# Mutations in a nanobody designed against a PqqD family protein

The nanobody covered a largely acidic surface on a PqqD family protein from Actinomycetes, where a loop and strand residues adjoin a more hydrophobic helical patch. All structures and effects described here were computed, and none rests on a binding measurement.

Target sequence: MHMPAEDAREDYDIEEQGDHEYVVRLVDQGETVETWFRLSPAALDRLGVSEDDEEDLVARTVDFLKKHQDVADFPDIVEIEDLLASYDDYEDAVSS

Starting nanobody: DVQLVESGGGLVQPGGSLRLSCAASGFTFSSYLMGWFRQAPGKEREFIGAIFPVSGRAYYAISERGRFTISRDNSKNTLYLQMNSLRPEDTAVYYCAAARDILAASRKPEGYDYWGQGTLVTVSS

Predicted complex (target, then binder):
């Protein structure tokens, strides 16, 4: 099945680390900020996200973080279970 | 209504250790980001670290990594700071803080909703 080209996410520097872990590198005022994302299996099951779609989930989660905090002040690591528990709108925000 | 009460401060010799506690009441502790800050005389309030409510992961200011450990016990509504290898430069009033918006707070004191009164730690021979 061929999908249209509009299936786009933000073009972040996302690097898979294995075990559903990702590092995202963002630039803020000339400095690189790294944030690690952990996608627990339980969170992936709840969100209905397959392995092929994990990188898009991370990108959308970065978009969510940017609504709440400046990049320079991001946590070093985010487990998406904390976001699911703390924000009623997170699940809707990251859904396609 | 909301209270955060730090304890465990005191006088300690260089190289010593202290464990600070922060007893919380009046809010759903298990839903809040908890943070530790300190303020030395004549200086700005300095971020030490914070700990997420569900995952229990902590993150720290780079300068404090390896000497300080943050933990929490959601069943006791208590936040802890274990400080090892203390130096005179660690002399400060130590504050715990709580934030409902776990992303907005992070490393910034302005994002925290509730603050304790502080406990004094003095590191001197």
């Amino acid at each position: 099945m061929h999908m249209p080209a509009e299936d786009a996410r933000e073009d972040y520097d996302i690097e898979e680390q294995g075990d559903h872990e990702y590092v995202v590198r963002l630039v803020d005022q000339g400095e690189t900020v790294e944030t690690w994302f952990r996608l627990s299996p339980a969170a992936l099951d709840r969100l209905g996200v397959s392995e092929d779609d994990e990188e898009d989930l991370v990108a959308r989660t970065v978009d969510f973080l940017k609504k709440h905090q400046d990049v320079a002040d991001f946590p070093d690591i985010v487990e998406i279970e904390d976001l699911l528990a703390s924000y009623d709108d997170y699940e809707d925000a990251v859904s396609s | 209504d909301v209270q955060l009460v730090e304890s465990g401060g005191g006088l300690v010799q260089p190289g010593g250790s202290l464990r600070l506690s922060c007893a919380a009441s009046g809010f759903t502790f298990s839903s809040y980001l908890m943070g530790w800050f300190r303020q030395a005389p004549g200086k700005e309030r300095e971020f030490i670290g914070a700990i997420f409510p569900v995952s229990g992961r902590a993150y720290y200011a780079i300068s404090e990594r390896g000497r300080f450990t943050i933990s929490r016990d959601n069943s006791k509504n208590t936040l802890y700071l274990q400080m090892n290898s203390l130096r005179p430069e660690d002399t400060a009033v130590y504050y715990c803080a709580a934030a409902r918006d776990i992303l907005a707070a992070s490393r910034k004191p302005e994002g925290y909703d509730y603050w304790g009164q502080g406990t004094l730690v003095t590191v001197s021979s």

Numbering is sequential along each chain, and mutations always refer to the binder. Initially, its CDR2 loop lay across target Pro75, Glu79 and Asp82, while CDR3 reached the helical patch around target Tyr87 and the loop bearing Asp73 and Asp76.

(1) Ile102Leu was predicted to be harmful relative to the starting design. In CDR3, isoleucine had rested against target Asp82, Ser86 and Tyr87. Leucine kept the backbone hydrogen bond to Tyr87 but packed only against Ser86, suggesting that side-chain shape mattered here as well as hydrophobicity.

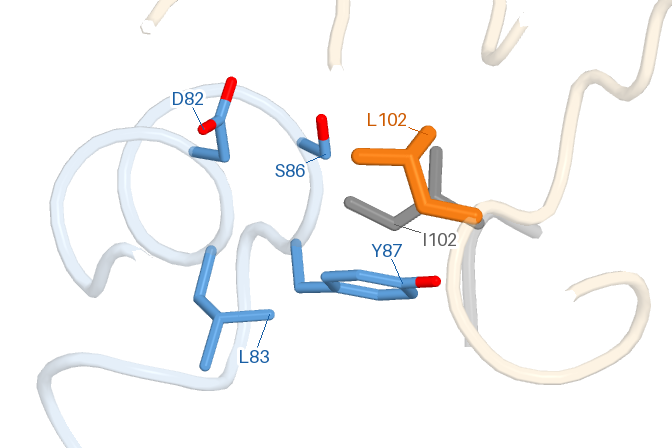
Ile102Leu beside target Asp82, Ser86 and Tyr87, with the old side chain gray, the new one orange and target residues blue. In every panel, a dashed line is a polar contact in that particular model; the text follows the consensus of the predictions, so the two can differ.

(2) Phe52Glu + Ser55Asn + Arg107Lys was predicted to destabilize the complex severely. No reliable pose emerged. Binder Phe52 and Ser55 had both contacted target Asp82, so a glutamate at 52 may have exchanged aromatic packing for charge repulsion.

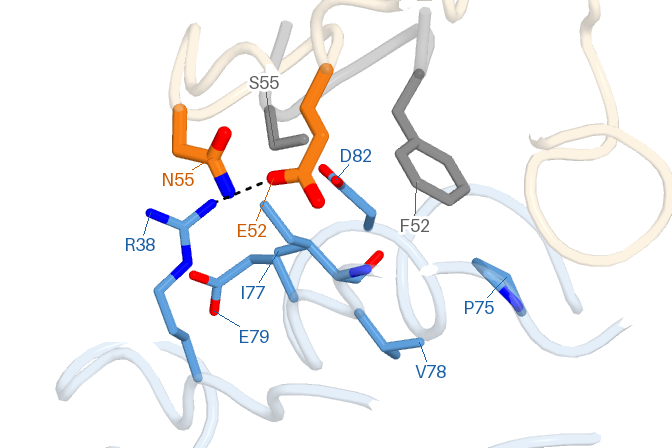
Phe52Glu and Ser55Asn near target Pro75, Glu79 and Asp82.

(3) For Val54Asn + Ser55Asn + Arg107Leu, the predicted effect was very harmful. The binder could not be placed with confidence. The mutations removed a valine that had packed against target Asp82, a serine hydrogen-bonded to it, and an arginine paired with target Asp76.

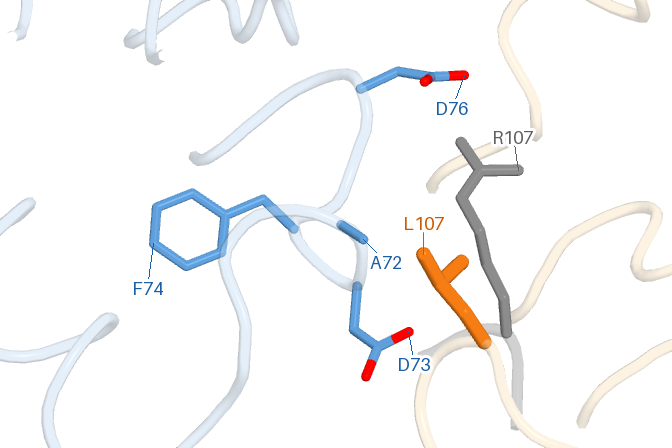
Arg107Leu near target Asp73 and Asp76.

(4) Arg57Ser + Arg107Ser was predicted to be helpful and became the running best. In CDR2, Arg57 had formed a salt bridge with target Glu79 but lay near the like-charged target Arg38; Ser57 hydrogen-bonded to both. In CDR3, Ser107 replaced the salt bridge to target Asp76 with hydrogen bonds. Relief of repulsion may have contributed, although the pose also shifted, moving binder Phe52 from target Pro75 onto Ile77 and Glu79.

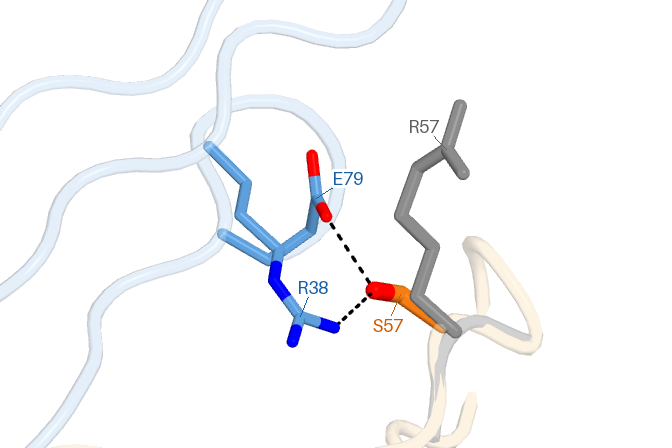
Arg57Ser with target Arg38 and Glu79, the old binder superposed on the new pose.

(5) Phe52Val + Asp101Leu brought a large predicted destabilization. The binding mode was uncertain. Valine probably could not cover target Ile77, Glu79 and Asp82 as the ring had, and a leucine side chain cannot reproduce the aspartate's hydrogen bond to target Tyr87.

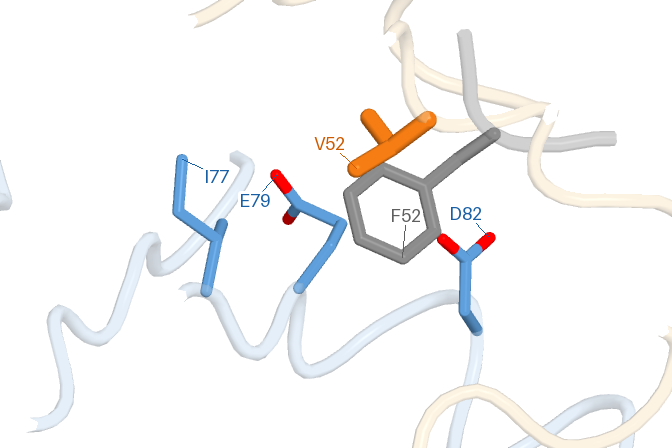
Phe52Val beside target Ile77, Glu79 and Asp82.

(6) Leu33Phe + Phe52Pro + Ser57Arg was predicted to be very harmful. Proline only grazed target Asp82, giving up the ring's packing. The restored arginine formed salt bridges with target Glu21 and Glu79 but again approached Arg38. Position 33, in CDR1, made no stable contact before or after.

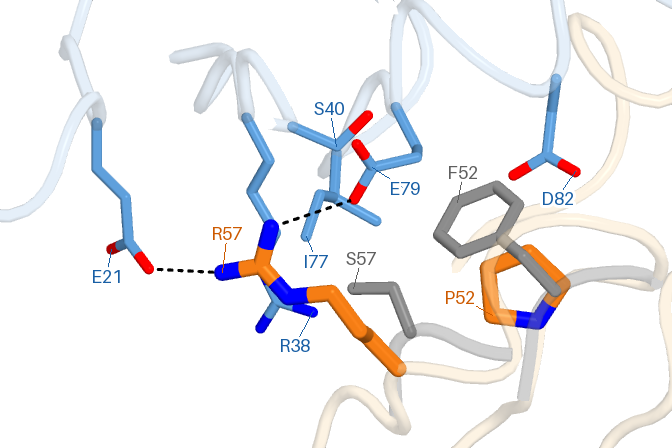
Ser57Arg and Phe52Pro among target Glu21, Arg38, Glu79 and Asp82.

(7) Tyr59Met + Ser106His + Ser107Lys was predicted to destabilize the complex. Packing at position 59 moved from target Ile77 to Pro75, and histidine bonded to the backbone of target Asp73. Lysine merely brushed target Ala72, losing the serine's hydrogen bonds to Asp76, which the new contacts may have failed to offset.

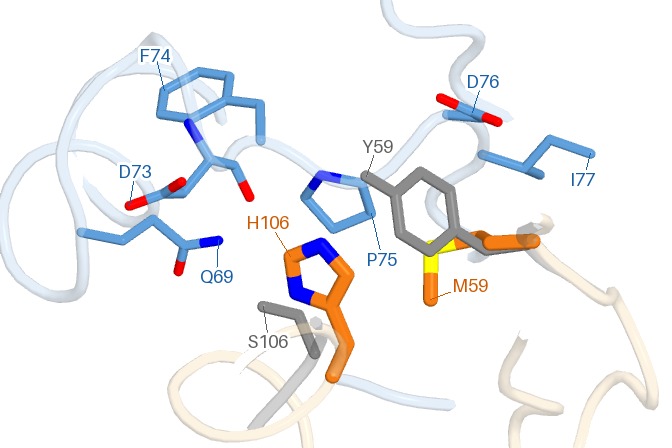
Ser106His and Tyr59Met near target Asp73, Pro75 and Ile77, the old binder superposed on the new pose.

(8) With Ser55Gly + Ala58Glu, the complex was predicted to be strongly destabilized. No dependable pose was found. Glycine lacks the hydroxyl that had bonded to target Asp82. Binder Ala58 had engaged target Arg38 through its backbone, an interaction that needs no charged side chain.

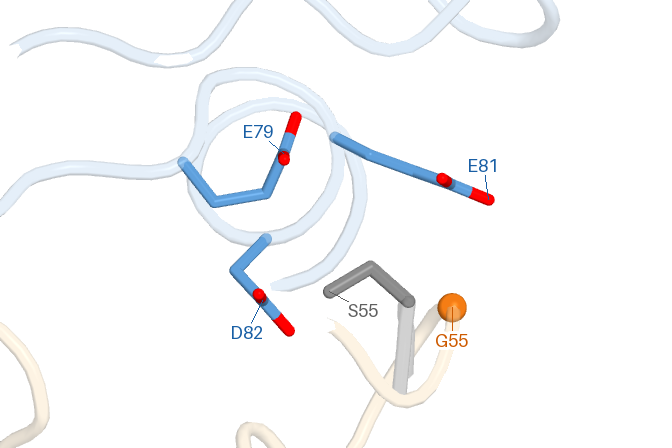
Ser55Gly beside target Glu79, Glu81 and Asp82.

(9) Phe52Met + Pro53Gln + Ala58Arg was predicted to be highly harmful. Its placement was too uncertain to assign contacts. Losing both the ring that lay against target Ile77, Glu79 and Asp82 and the rigid proline next to it may have unsettled CDR2.

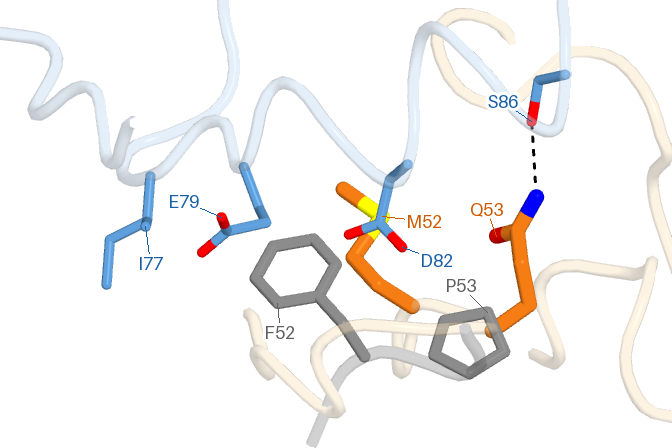
Phe52Met and Pro53Gln near target Ile77, Glu79, Asp82 and Ser86.

(10) Ala105Pro was predicted to stabilize the complex and was carried forward. Alanine had lightly touched target Pro75, whereas proline skimmed the loop from Asp73 to Asp76. Binder Ile102 gained packing against target Leu83, while binder Ser106 lost its packing against Asp76. Because proline restricts the backbone, it may have held CDR3 in a suitable shape.

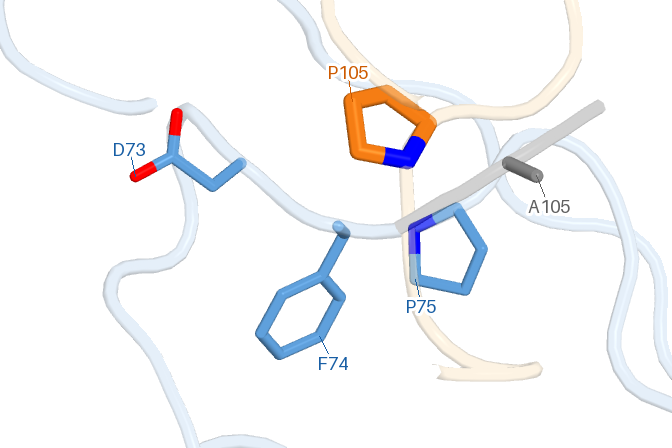
Ala105Pro alongside target Asp73, Phe74 and Pro75.

(11) Leu33Ala + Ser106Leu was predicted to be harmless, leaving the running best unchanged. Position 33 still had no stable contact, and either side chain at 106 only grazed target Asp76, consistent with the lack of effect.

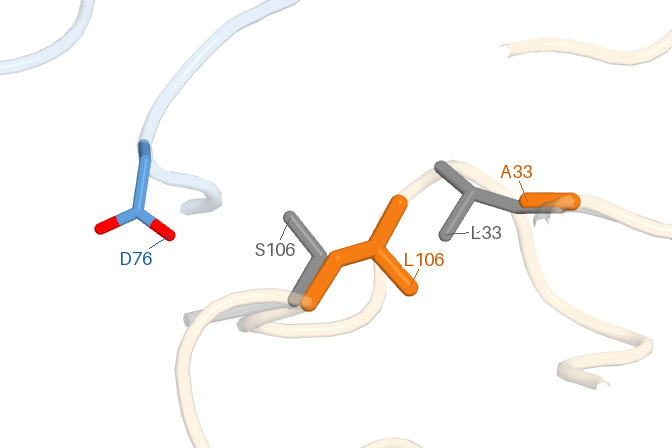
Ser106Leu and Leu33Ala with target Asp76.

(12) The predicted effect of Phe52Tyr + Ser57Asn was harmful. Tyrosine gained a hydrogen bond to the backbone of target Ile77 but lost packing against Ile77 and Val78. Asparagine kept the bond to target Glu79 and lost that to Arg38. The added hydroxyl may have disturbed the seating of the ring.

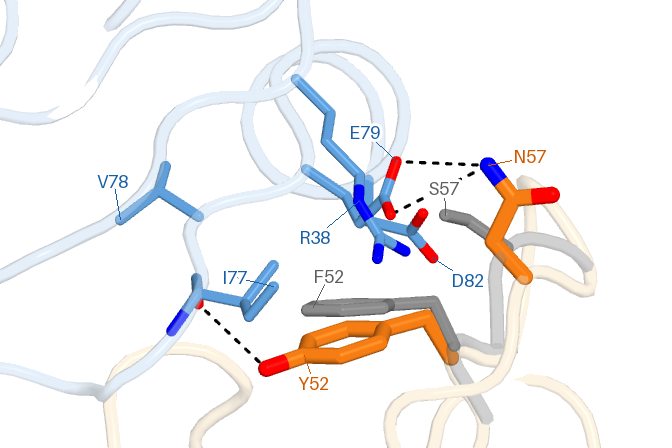
Phe52Tyr and Ser57Asn near target Arg38, Ile77, Val78 and Glu79.

(13) Pro53Tyr + Ala99Leu + Ser106Leu was predicted to be helpful, giving a new running best. Where proline had scarcely reached target Asp82, tyrosine made a backbone hydrogen bond to it and also bonded to Ser86. Binder Leu106 formed a backbone hydrogen bond to target Asp76, and binder Leu99 had no stable contact. The new bonds plausibly contributed, but no mutation was tested alone.

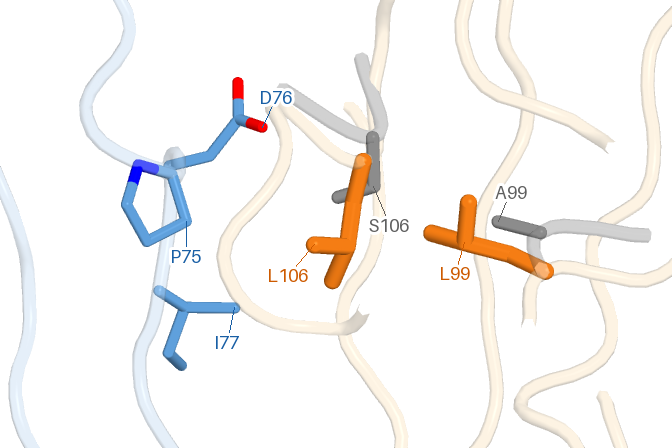
Ser106Leu and Ala99Leu with target Pro75, Asp76 and Ile77.

(14) Phe52Thr + Val54Lys + Ser57Lys was predicted to destabilize the complex greatly. It yielded no trustworthy pose. Lysines might seem suited to target Glu79, Glu81 and Asp82, but their charge apparently could not replace the close fit of the previous side chains, and position 57 also bordered target Arg38.

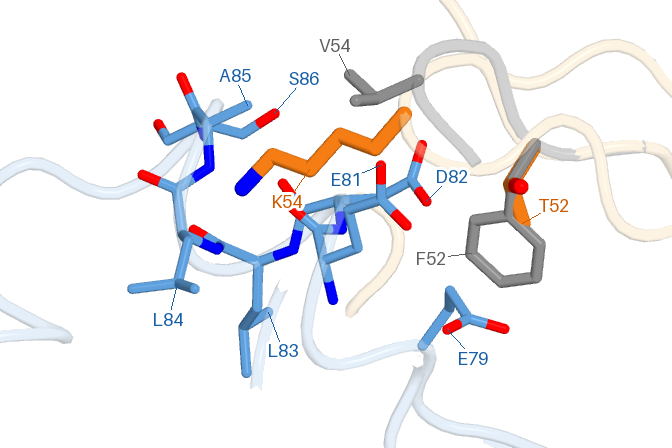
Val54Lys and Phe52Thr near target Glu79, Glu81 and Asp82, the variant superposed on the earlier pose.

(15) Phe52Ser + Tyr53Ser + Leu106Tyr was very harmful in the prediction. No convincing arrangement was obtained. The serines removed the ring covering target Ile77, Glu79 and Asp82 and the long side chain reaching Ser86; the contribution of position 106 was unclear.

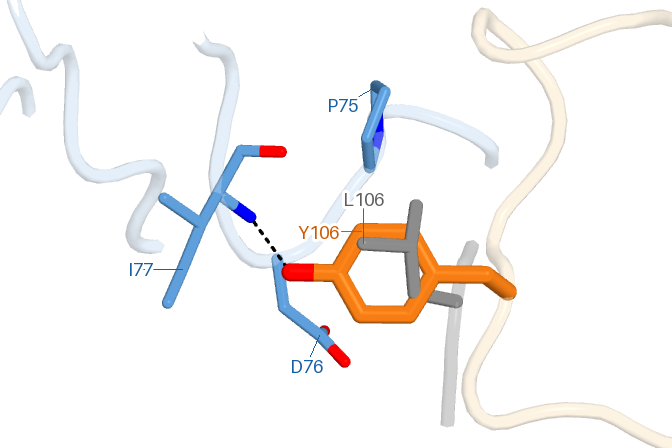
Leu106Tyr beside target Pro75, Asp76 and Ile77.

(16) Ala104Leu was predicted to be harmless and was not retained. Alanine had just grazed target Pro75, and leucine added only glancing contact with Gln69 and Asp73. This CDR3 position seemed to have room for bulk but little to gain from it.

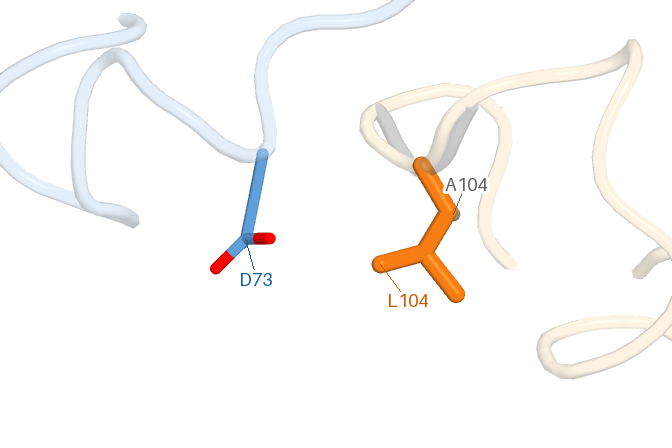
Ala104Leu near target Asp73.

(17) Ser57His + Tyr59Glu + Ser107His was predicted to be strongly destabilizing. Binder His57 engaged target Ile77 instead of Arg38 and Glu79, and binder Phe52 lost packing against Ile77 and Glu79. Glutamate bonded to the backbone of target Asp76 but brought like charges together, while position 107 lost its bonds to that residue. Disruption in both CDRs probably added up.

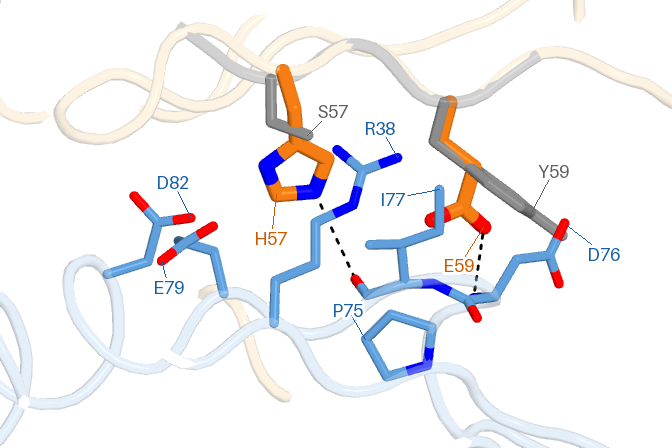
Tyr59Glu and Ser57His near target Arg38, Asp76, Ile77 and Glu79, the old binder superposed on the new pose.

(18) Tyr53Leu + Pro105Ser was predicted to do substantial harm. Leucine kept the backbone bond to target Asp82 but lost the bond to Ser86, and binder Ser55 lost its hydrogen bonds to Asp82. Serine at 105 traded packing against target Asp73 for a bond to Asp76, possibly at the cost of loop rigidity.

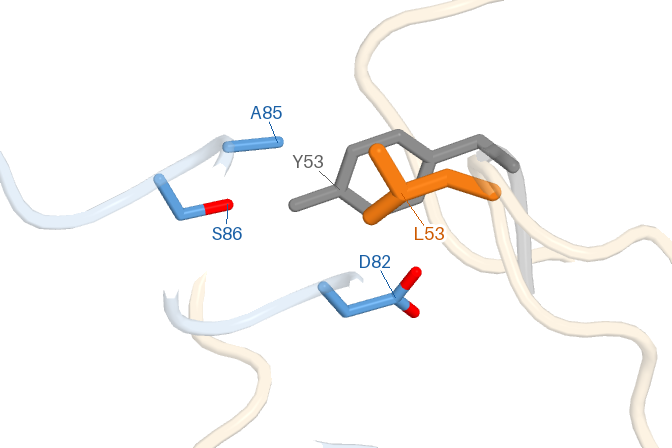
Tyr53Leu beside target Asp82, Ala85 and Ser86.

(19) Ser57Gly was predicted to be harmless, and the running best kept its serine. Glycine lost the hydrogen bonds to target Arg38 and Glu79, while binder Ser55 gained one to Glu79. Small size may therefore have mattered more at 57 than the hydroxyl.

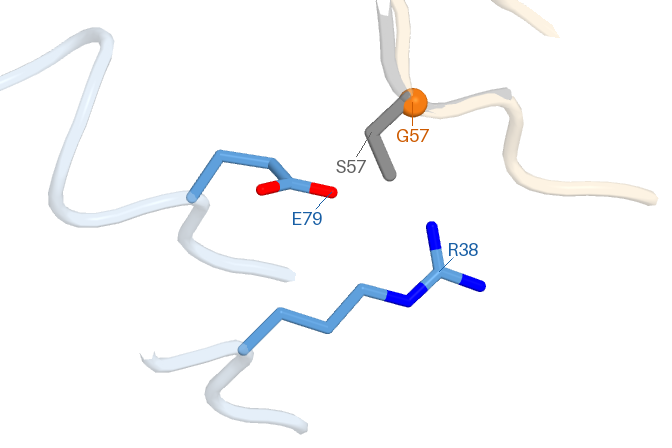
Ser57Gly with target Arg38 and Glu79.

The overall best was variant 13, which carried Pro53Tyr + Arg57Ser + Ala99Leu + Ala105Pro + Ser106Leu + Arg107Ser. Its interface was modelled with confidence, and its complex was predicted to be far more stable than the starting one.

Final nanobody: DVQLVESGGGLVQPGGSLRLSCAASGFTFSSYLMGWFRQAPGKEREFIGAIFYVSGSAYYAISERGRFTISRDNSKNTLYLQMNSLRPEDTAVYYCAALRDILAPLSKPEGYDYWGQGTLVTVSS

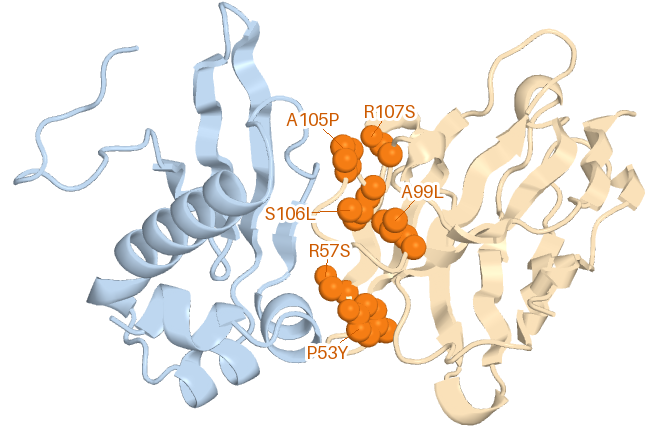
The final complex, with the target pale blue, the binder pale orange and side chains that differ from the start as orange spheres.

In CDR2, the predictions favor phenylalanine at 52 against target Ile77, Glu79 and Asp82, tyrosine at 53 reaching Ser86, and valine at 54 and serine at 55 around Asp82. They also favor a small residue at 57 and tyrosine at 59 over target Asp76 and Ile77. Most of these preferences were inferred from combined mutations.

In CDR3, they favor isoleucine over leucine at 102, proline at 105, and serine at 107 to hydrogen-bond with target Asp76. The best design also kept binder Asp101 bonded to target Tyr87, and binder Leu103, which was never varied, among target Leu65, His68, Leu83 and Tyr87. The predictions argue against replacing the phenylalanine at 52, placing bulky or positive side chains beside target Arg38, and adding acidic ones near target Asp76 or Asp82. Despite the acidity of this surface, they favor close packing and neutral hydrogen-bonding groups over added positive charge.